# Designing a minibinder for the glutamate mutase sigma subunit

The target was the glutamate mutase sigma subunit from Actinomycetes.

Target sequence: MSTSFRCLVSTVESDSHIWNLVYLQKLLEEHGGLVRNLGSCTPVPVVLRGIEEHRPDLLVVSSINGHGHHGARVLMTELRSRGIELPCVVGGKLTTSESDNDRVRRDLIDQGWTDVFTGEEAVPRFRDFLHQGKQHGFAAWQPPSAPVPPWDNPELVIAGAV

Starting binder: PTVDDAIKFLFNYADYLINELGYSKAQAIVAGFDYIEMMINLYPEERSFWQAVNDKLTDLLDLVWDPLKDELRKLADF

This is the structural model for those sequences.
């Protein structure tokens, strides 16, 4: 893994927010990213052409309109239908309720997303992801939160739920 | 109008927001990018011009990034 990496930044097709993409570009550049910013309201064909033209190590998708969960699922379906295995991450506000963040993250990871960065700790988690990906490749990333088994959570064992 | 003309307008716009409307520097910077977003939405046939303006404004952000990045982060969702 070199000290730099190539990446695309985009939104989902239904999201038009430019500032979040610009902030994301600056954050990626701070970590050695060579960034191609695809702009807001990114259609899937534009993402596909960006992958071919830029040959990135990472696709980073942002959505803050509350409907990004659906858009992220649609994008991954299209990528998989074309056999693309590029590491992909998505973050921002993907639903209208933050209480859904863990469920949405699990769903998207199960679909093939490398990880999902939502909530108050999204930025520090994303920085750690970038640091590790630079050193070991982004495809090697293992999302850090595994389910806590009931026997490793004394509160659940005491309650007798598991 | 050129990309440099648009950048000059956006700096004047930021000065207006700060001096007349009480915006912080970070708020005014974000408002400049919001203006570009609005122009792309209103005039999609001019997207390549406004994307070039966005690219240049993003490069210029490097000049103030370090002292403002914590405040700018609060104005972004990721």
């Amino acid at each position: 893994m070199s000290t730099s990496f190539r990446c695309l930044v985009s939104t989902v097709e239904s999201d038009s927010h430019i500032w979040n993409l610009v902030y994301l570009q600056k954050l990626l550049e701070e970590h050695g990213g060579l960034v191609r910013n695809l702009g807001s309201c990114t259609p899937v064909p534009v993402v596909l052409r960006g992958i071919e033209e830029h040959r990135p190590d990472l696709l980073v998708v942002s959505s803050i309109n509350g409907h990004g969960h659906h858009g992220a699922r649609v994008l991954m379906t299209e990528l998989r239908s074309r056999g693309i295995e590029l590491p992909c991450v998505v973050g921002g506000k993907l639903t209208t309720s933050e209480s859904d963040n863990d469920r949405v993250r699990r769903d998207l990871i199960d679909q093939g997303w490398t990880d999902v960065f939502t909530g108050e700790e999204a930025v520090p988690r994303f920085r750690d992801f970038l640091h590790q990906g630079k050193q070991h490749g982004f495809a090697a990333w293992q999302p850090p939160s595994a389910p806590v088994p009931p026997w490793d959570n004394p509160e659940l064992v005491i309650a007798g739920a598991v | 109008p050129t990309v440099d003309d648009a950048i000059k307008f956006l700096f004047n716009y930021a000065d207006y927001l700060i001096n007349e409307l009480g915006y912080s520097k970070a708020q005014a910077i974000v408002a400049g990018f919001d203006y570009i977003e609005m122009m792309i939405n209103l005039y999609p046939e001019e997207r390549s011009f406004w994307q070039a303006v966005n690219d240049k404004l993003t490069d210029l952000l490097d000049l103030v990034w370090d002292p403002l990045k914590d405040e700018l982060r609060k104005l972004a969702d990721f």

All structures and binding changes described here were predicted by computer, not measured.

## The binder's second and third helices

Trial 1, V30G/K69I, lowered predicted affinity sharply. Binder Val30 had rested against target Trp19, and binder Lys69 had formed a salt bridge with target Glu30. Glycine offers no side chain and isoleucine no charge, so either loss could have mattered. The variant could not be placed reliably on the target, and the starting design was kept.

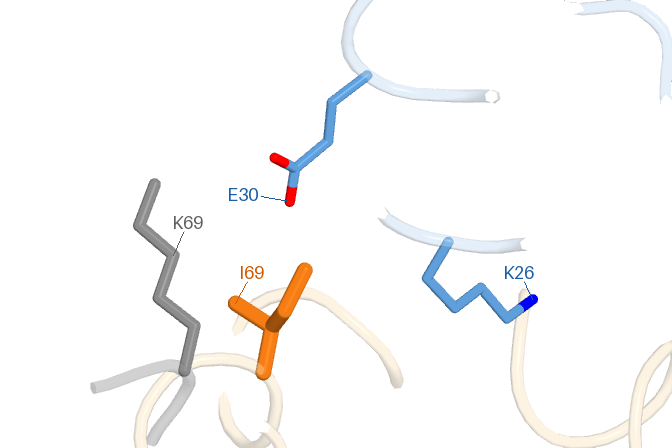
K69I near target Lys26 and Glu30, with the old side chain gray, the new one orange and target residues blue. Only one of the repeated predictions is pictured each time, with dashes for its possible hydrogen bonds; only those that persist from model to model count as bonds in the text.

In trial 2, D34E/E37P/T58S/K69F, predicted affinity again fell steeply, with no dependable binding geometry. Binder Glu37 had lain against target Ser16 and Ile18 and hydrogen-bonded to the Ile18 backbone. Proline cannot reproduce that bond and tends to distort helices, while phenylalanine at binder position 69 ruled out the salt bridge.

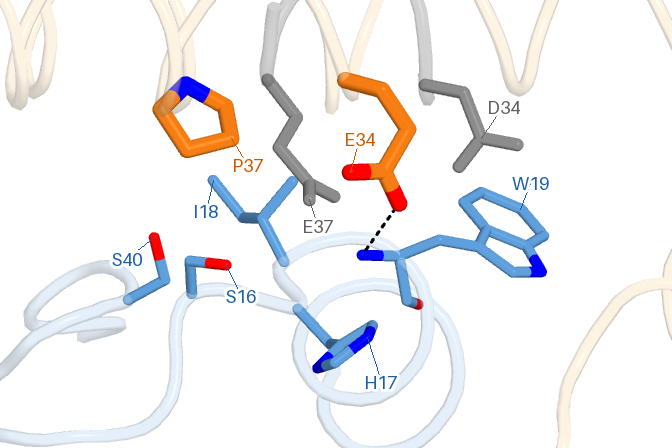
E37P and D34E near target Ser16, His17, Ile18 and Trp19.

Trial 3 combined V30L/I40Y/W65R/K69L and brought a large fall in predicted affinity. Binder Trp65 had covered target Tyr23 and Lys26 and hydrogen-bonded to Glu30. Arginine would put a positive charge near Lys26, and Lys69 was gone too, but the complex was too uncertain to separate these effects.

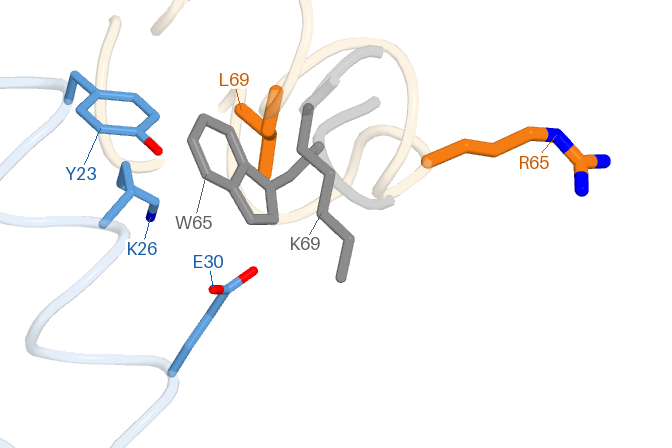
W65R and K69L, overlaid on the starting pose, with target Tyr23, Lys26 and Glu30.

With E37R/R73Q in trial 4, predicted affinity fell. Glutamine removed a positive charge that binder Arg73 had held near target Arg127, which ought to be helpful. The likelier cost was reversing the charge of Glu37 beside the target's Ile18 backbone, although no trustworthy pose emerged to show it.

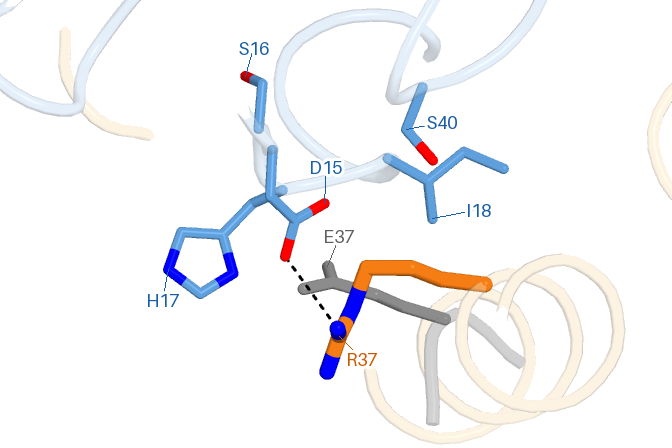
E37R near target Asp15, Ser16, His17 and Ile18.

## The binder's tail

Trial 5, N41D/F78I, left predicted affinity about the same and was not carried forward. Binder Phe78 had touched target Leu24 and Phe126, whereas isoleucine settled against Asn20 and Tyr23, perhaps compensating for the loss. Binder Asn41 had only grazed target Ser16, and aspartate made no lasting contact.

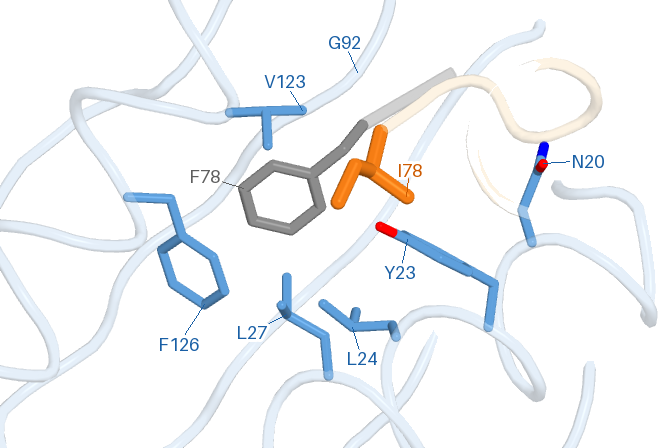
F78I near target Asn20, Tyr23, Leu24 and Phe126.

Predicted affinity dropped in trial 6, T58L/A76F. Binder Ala76 had touched only target Tyr23, and phenylalanine also reached Asn20, Leu24 and Val123. Meanwhile, binder position 58 lost its backbone hydrogen bond to target Lys26, and binder Leu61 left target Trp19. The larger side chains may have gained contacts by displacing their neighbors.

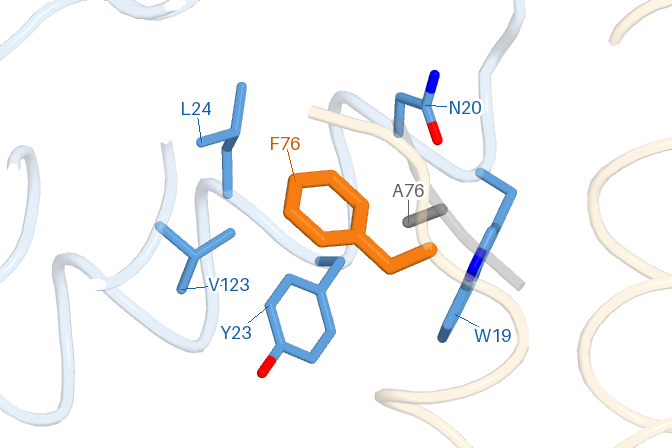
A76F among target Asn20, Tyr23, Leu24 and Val123.

The F33N/F78Y swaps of trial 7 cut predicted affinity severely, leaving the binder's placement unresolved. Binder Phe33 had covered target Ile18, Trp19 and Val22, a hydrophobic patch poorly suited to small, polar asparagine. Tyrosine also added a hydroxyl to a ring that had sat against target Leu24 and Phe126.

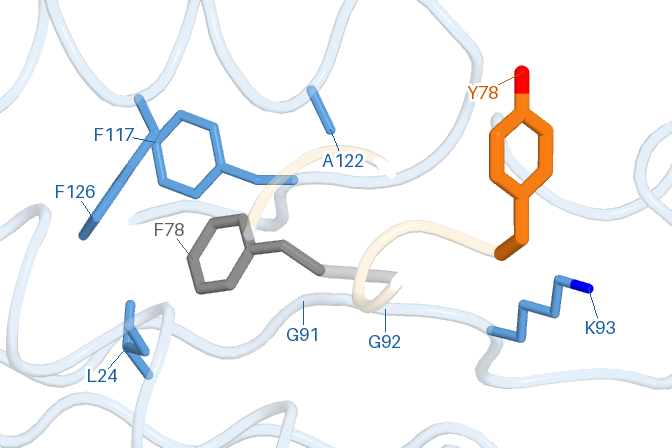
F78Y, overlaid on the starting pose, with target Leu24, Phe117 and Phe126.

Trial 8, N54T/A76I, made little difference to predicted affinity and was set aside. Binder Ile76 reached target Trp19 as well as Tyr23, but binder Phe78 lost target Leu24 and Phe126, so gain and loss may have canceled. Binder position 54 remained at the margin of the interface.

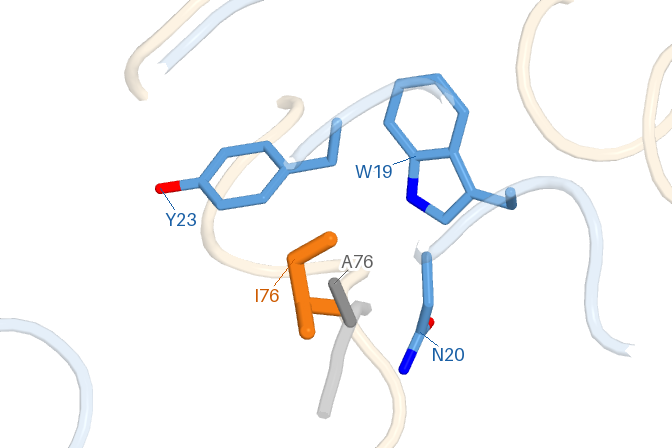
A76I beside target Trp19, Asn20 and Tyr23.

## The target's loops and charged edge

In trial 9, R47Y/Q51K/N54S/R73E raised predicted affinity, and this variant became the best design so far. Binder Tyr47 kept arginine's hydrogen bond to the target's Leu38 backbone and added one to the Ser40 backbone. Where Gln51 had scarcely reached the target, Lys51 bonded to its Asn37 backbone and lay along Leu38 and Gly39. Binder Glu73 replaced a likely repulsion from target Arg127 with a salt bridge and hydrogen-bonded to target Tyr23, while Ser54 stayed peripheral. Any of these new interactions could have contributed.

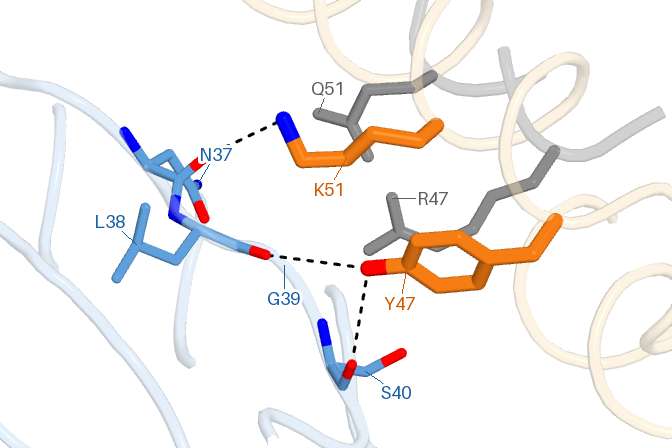
R47Y and Q51K along target Asn37, Leu38, Gly39 and Ser40.

Trial 10 applied I36V/L61W/K69Y/E73R to that design, and predicted affinity plunged. The swaps took away the binder's salt-bridge partners for target Glu30 and Arg127. They also put a bulky tryptophan where Leu61 had fitted against target Trp19 and Lys26. No credible pose remained to distinguish these possible causes.

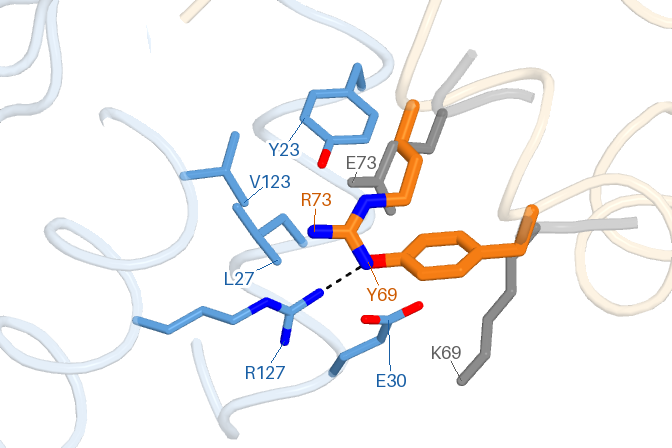
E73R and K69Y near target Tyr23, Glu30 and Arg127.

E37L/L61E, in trial 11, produced another large fall in predicted affinity and an ill-defined complex. Leucine's side chain could not supply the hydrogen bond from binder position 37 to the target's Ile18 backbone. Glutamate at binder position 61 introduced a charge where a hydrophobic side chain had met target Trp19.

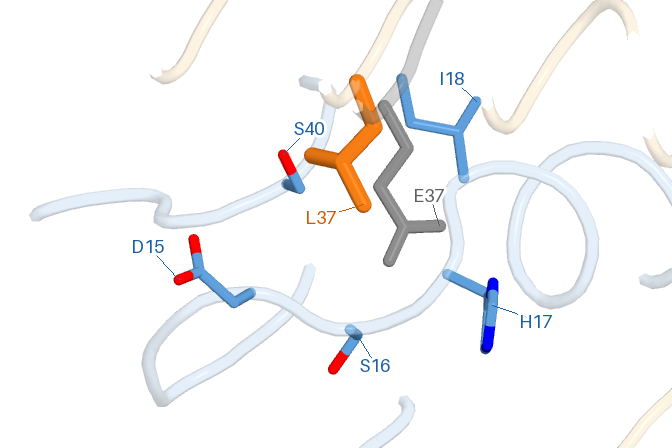
E37L near target Ser16, His17 and Ile18.

Predicted affinity also fell heavily in trial 12, E37M/N41D/W65Q/D77S, for which the binder had no convincing position. Methionine lacked the carboxylate of Glu37, and glutamine lacked the broad ring that Trp65 had laid over target Tyr23 and Lys26. Since N41D had been tolerated in trial 5, the other swaps were the stronger suspects.

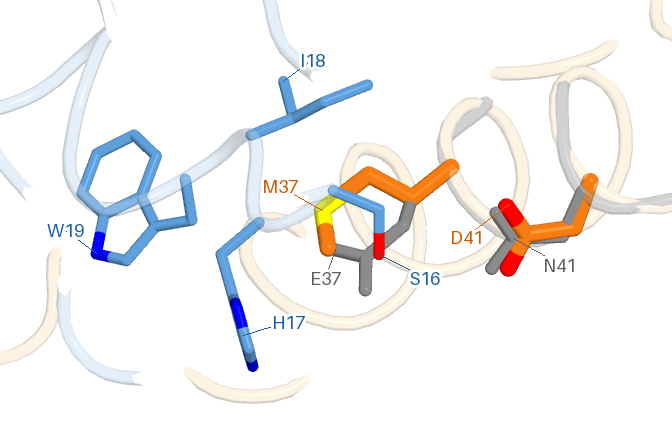
E37M and N41D, overlaid on the earlier design's pose, with target Ser16, His17 and Ile18.

## Around target Ile18 and Trp19

Trial 13, D70E/A76V, increased predicted affinity, giving a new best design so far. Binder Val76 touched target Trp19 and Asn20 in addition to Tyr23, while binder position 70 had no stable contact before or after. Binder Leu75 gained a backbone hydrogen bond to target Trp19 and Phe78 reached target Phe117, although Asp77 lost its bond to target Asn20. Valine plausibly filled a small space without crowding the tail, but its effect was not isolated.

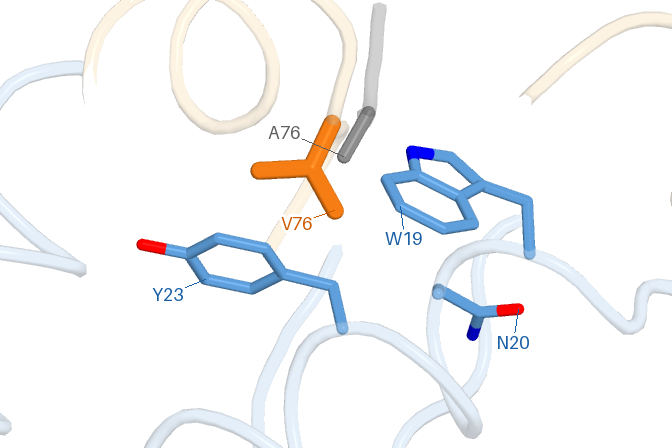
A76V beside target Trp19, Asn20 and Tyr23.

With S54F/V76F in trial 14, predicted affinity dropped sharply. Binder Phe54 pressed against target Ile18, Val22 and Asn37, while binder Phe33 and Ile36 lost their hold on Ile18. Phe76 gave up target Trp19 for Leu24 and Val123. Despite new hydrogen bonds elsewhere, the added bulk seemed to disturb the existing packing, as in trial 6.

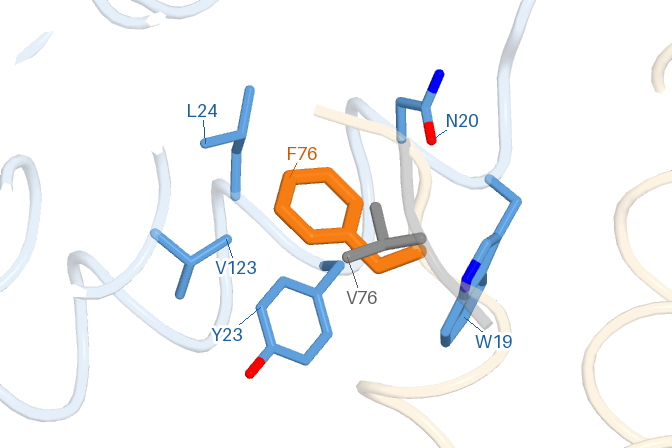
V76F among target Trp19, Asn20, Tyr23, Leu24 and Val123.

Trial 15, Q27E/Y47R/D66E/V76S, reduced predicted affinity. Binder Ser76 kept only target Tyr23, losing Trp19 and Asn20, which offered the simplest explanation. Binder Arg47 still hydrogen-bonded to the target's backbone at Leu38 and Ser40. Binder Glu66, like the aspartate before it, sat near the negative charge of target Glu30, and Glu27 made no persistent contact.

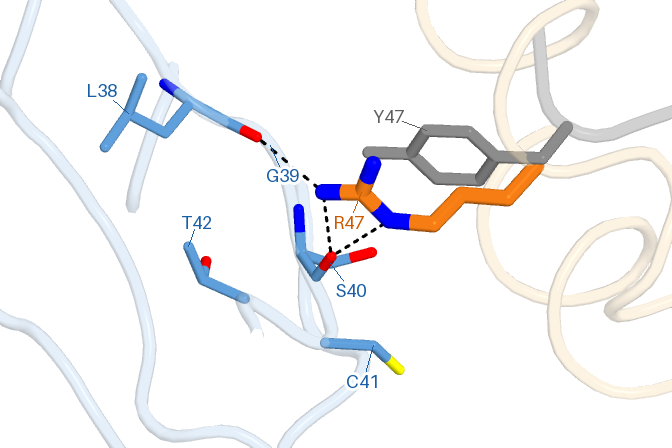
Y47R beside target Leu38, Gly39 and Ser40.

Predicted affinity rose in trial 16, G32L/I40M, and both swaps joined the best design so far. The local contacts did not explain the gain: binder Leu32 stayed clear of the target, and Met40, like isoleucine, only brushed target Ile18 and Ser40. Farther away, binder Leu72 gained target Tyr23 and Phe78 gained target Val60. Replacing a flexible glycine may have steadied the binder's second helix.

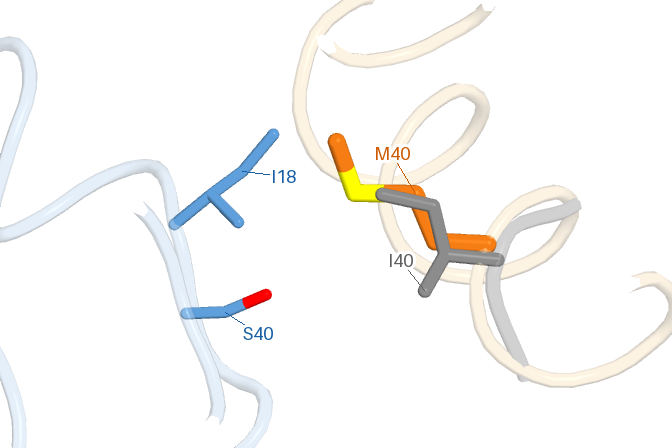
I40M near target Ile18 and Ser40.

## Polar contacts and aromatic rings

Trial 17, E37N/Y47H, caused a steep decline in predicted affinity. The shorter asparagine at binder position 37 bonded to the target's backbone at Ser16 instead of Ile18 and no longer touched His17. Binder His47 hardly reached target Ser40, where tyrosine had bonded to both backbone and side chain. Reach therefore appeared to matter as well as polarity.

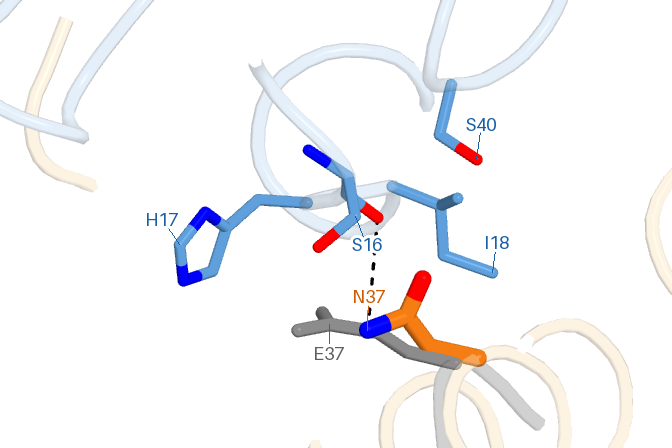
E37N near target Ser16, His17 and Ile18.

In trial 18, W65L/F78Y, predicted affinity fell a long way and no reliable complex was obtained. Leucine could not replace the hydrogen bond from binder Trp65 to target Glu30. Binder Phe78 had occupied a largely hydrophobic pocket including target Leu24, Val60, Phe117 and Phe126, where an extra hydroxyl might lack room or a partner.

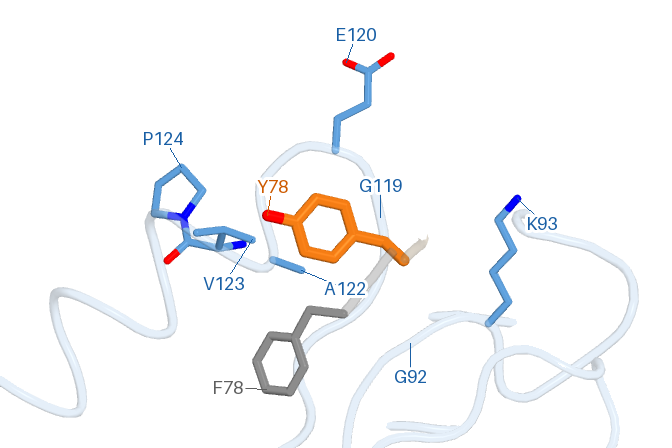
F78Y, overlaid on the earlier design's pose, with target Gly92, Lys93, Ala122 and Val123.

Trial 19, F33Y/Y47L/K51F/E73K, greatly lowered predicted affinity. Binder Leu47 and Phe51 lost the hydrogen bonds to target Ser40 and Asn37, and binder Tyr33 no longer touched target Ile18. Binder Lys73 still lay against target Tyr23 and Val123, but now faced Arg127 with a like charge. These losses probably acted together.

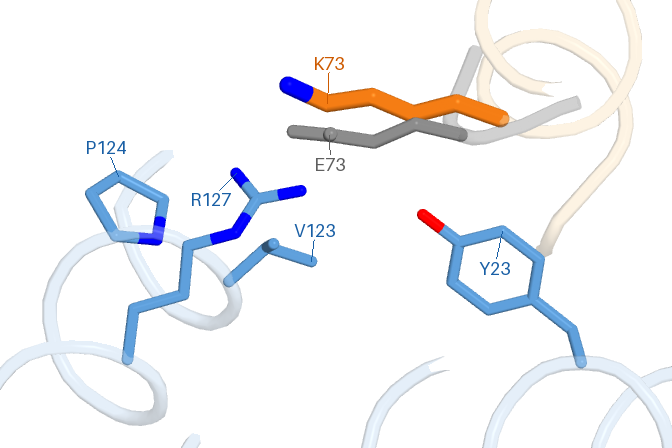
E73K near target Tyr23, Val123 and Arg127.

## What the target wants from a binder

The best design overall came from trial 16. It carried G32L/I40M/R47Y/Q51K/N54S/D70E/R73E/A76V and had a confidently modelled interface, with predicted affinity far above that of the starting design.

Final binder: PTVDDAIKFLFNYADYLINELGYSKAQAIVALFDYIEMMMNLYPEEYSFWKAVSDKLTDLLDLVWDPLKEELEKLVDF

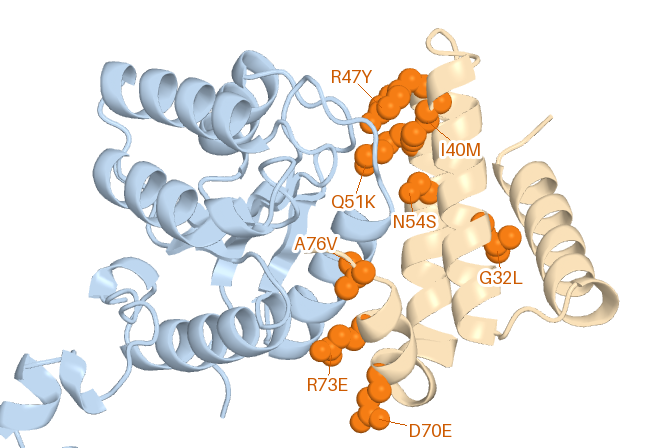
The final complex, with the target pale blue, the binder pale orange and side chains that differ from the start as orange spheres.

Because swaps were always made together, the preferences at individual positions are inferences. The predictions favor hydrophobic cover for target Ile18, Trp19, Val22 and Tyr23, supplied by binder Val30, Phe33, Ile36, Trp65 and Leu72. In the tail, they favor a compact valine at 76 and a phenylalanine at 78 for the pocket lined by target Leu24, Phe117 and Phe126, although isoleucine at 78 was tolerated in the starting design.

Around this core, they favor side chains long enough to hydrogen-bond with the target's backbone: binder Glu37 to Ile18, Tyr47 to Ser40 and Lys51 to Asn37. They also favor complementary charges, with binder Asp62, Lys69, Glu73 and Asp77 facing target Lys26, Glu30, Arg127 and Lys93, respectively.

The predictions argue against replacing binder Glu37, Trp65 or Lys69, placing a positive charge at 73, adding a hydroxyl to Phe33 or Phe78, or putting large rings at 54 or 76. Extra bulk was not favored when it came at the expense of existing packing and hydrogen bonds.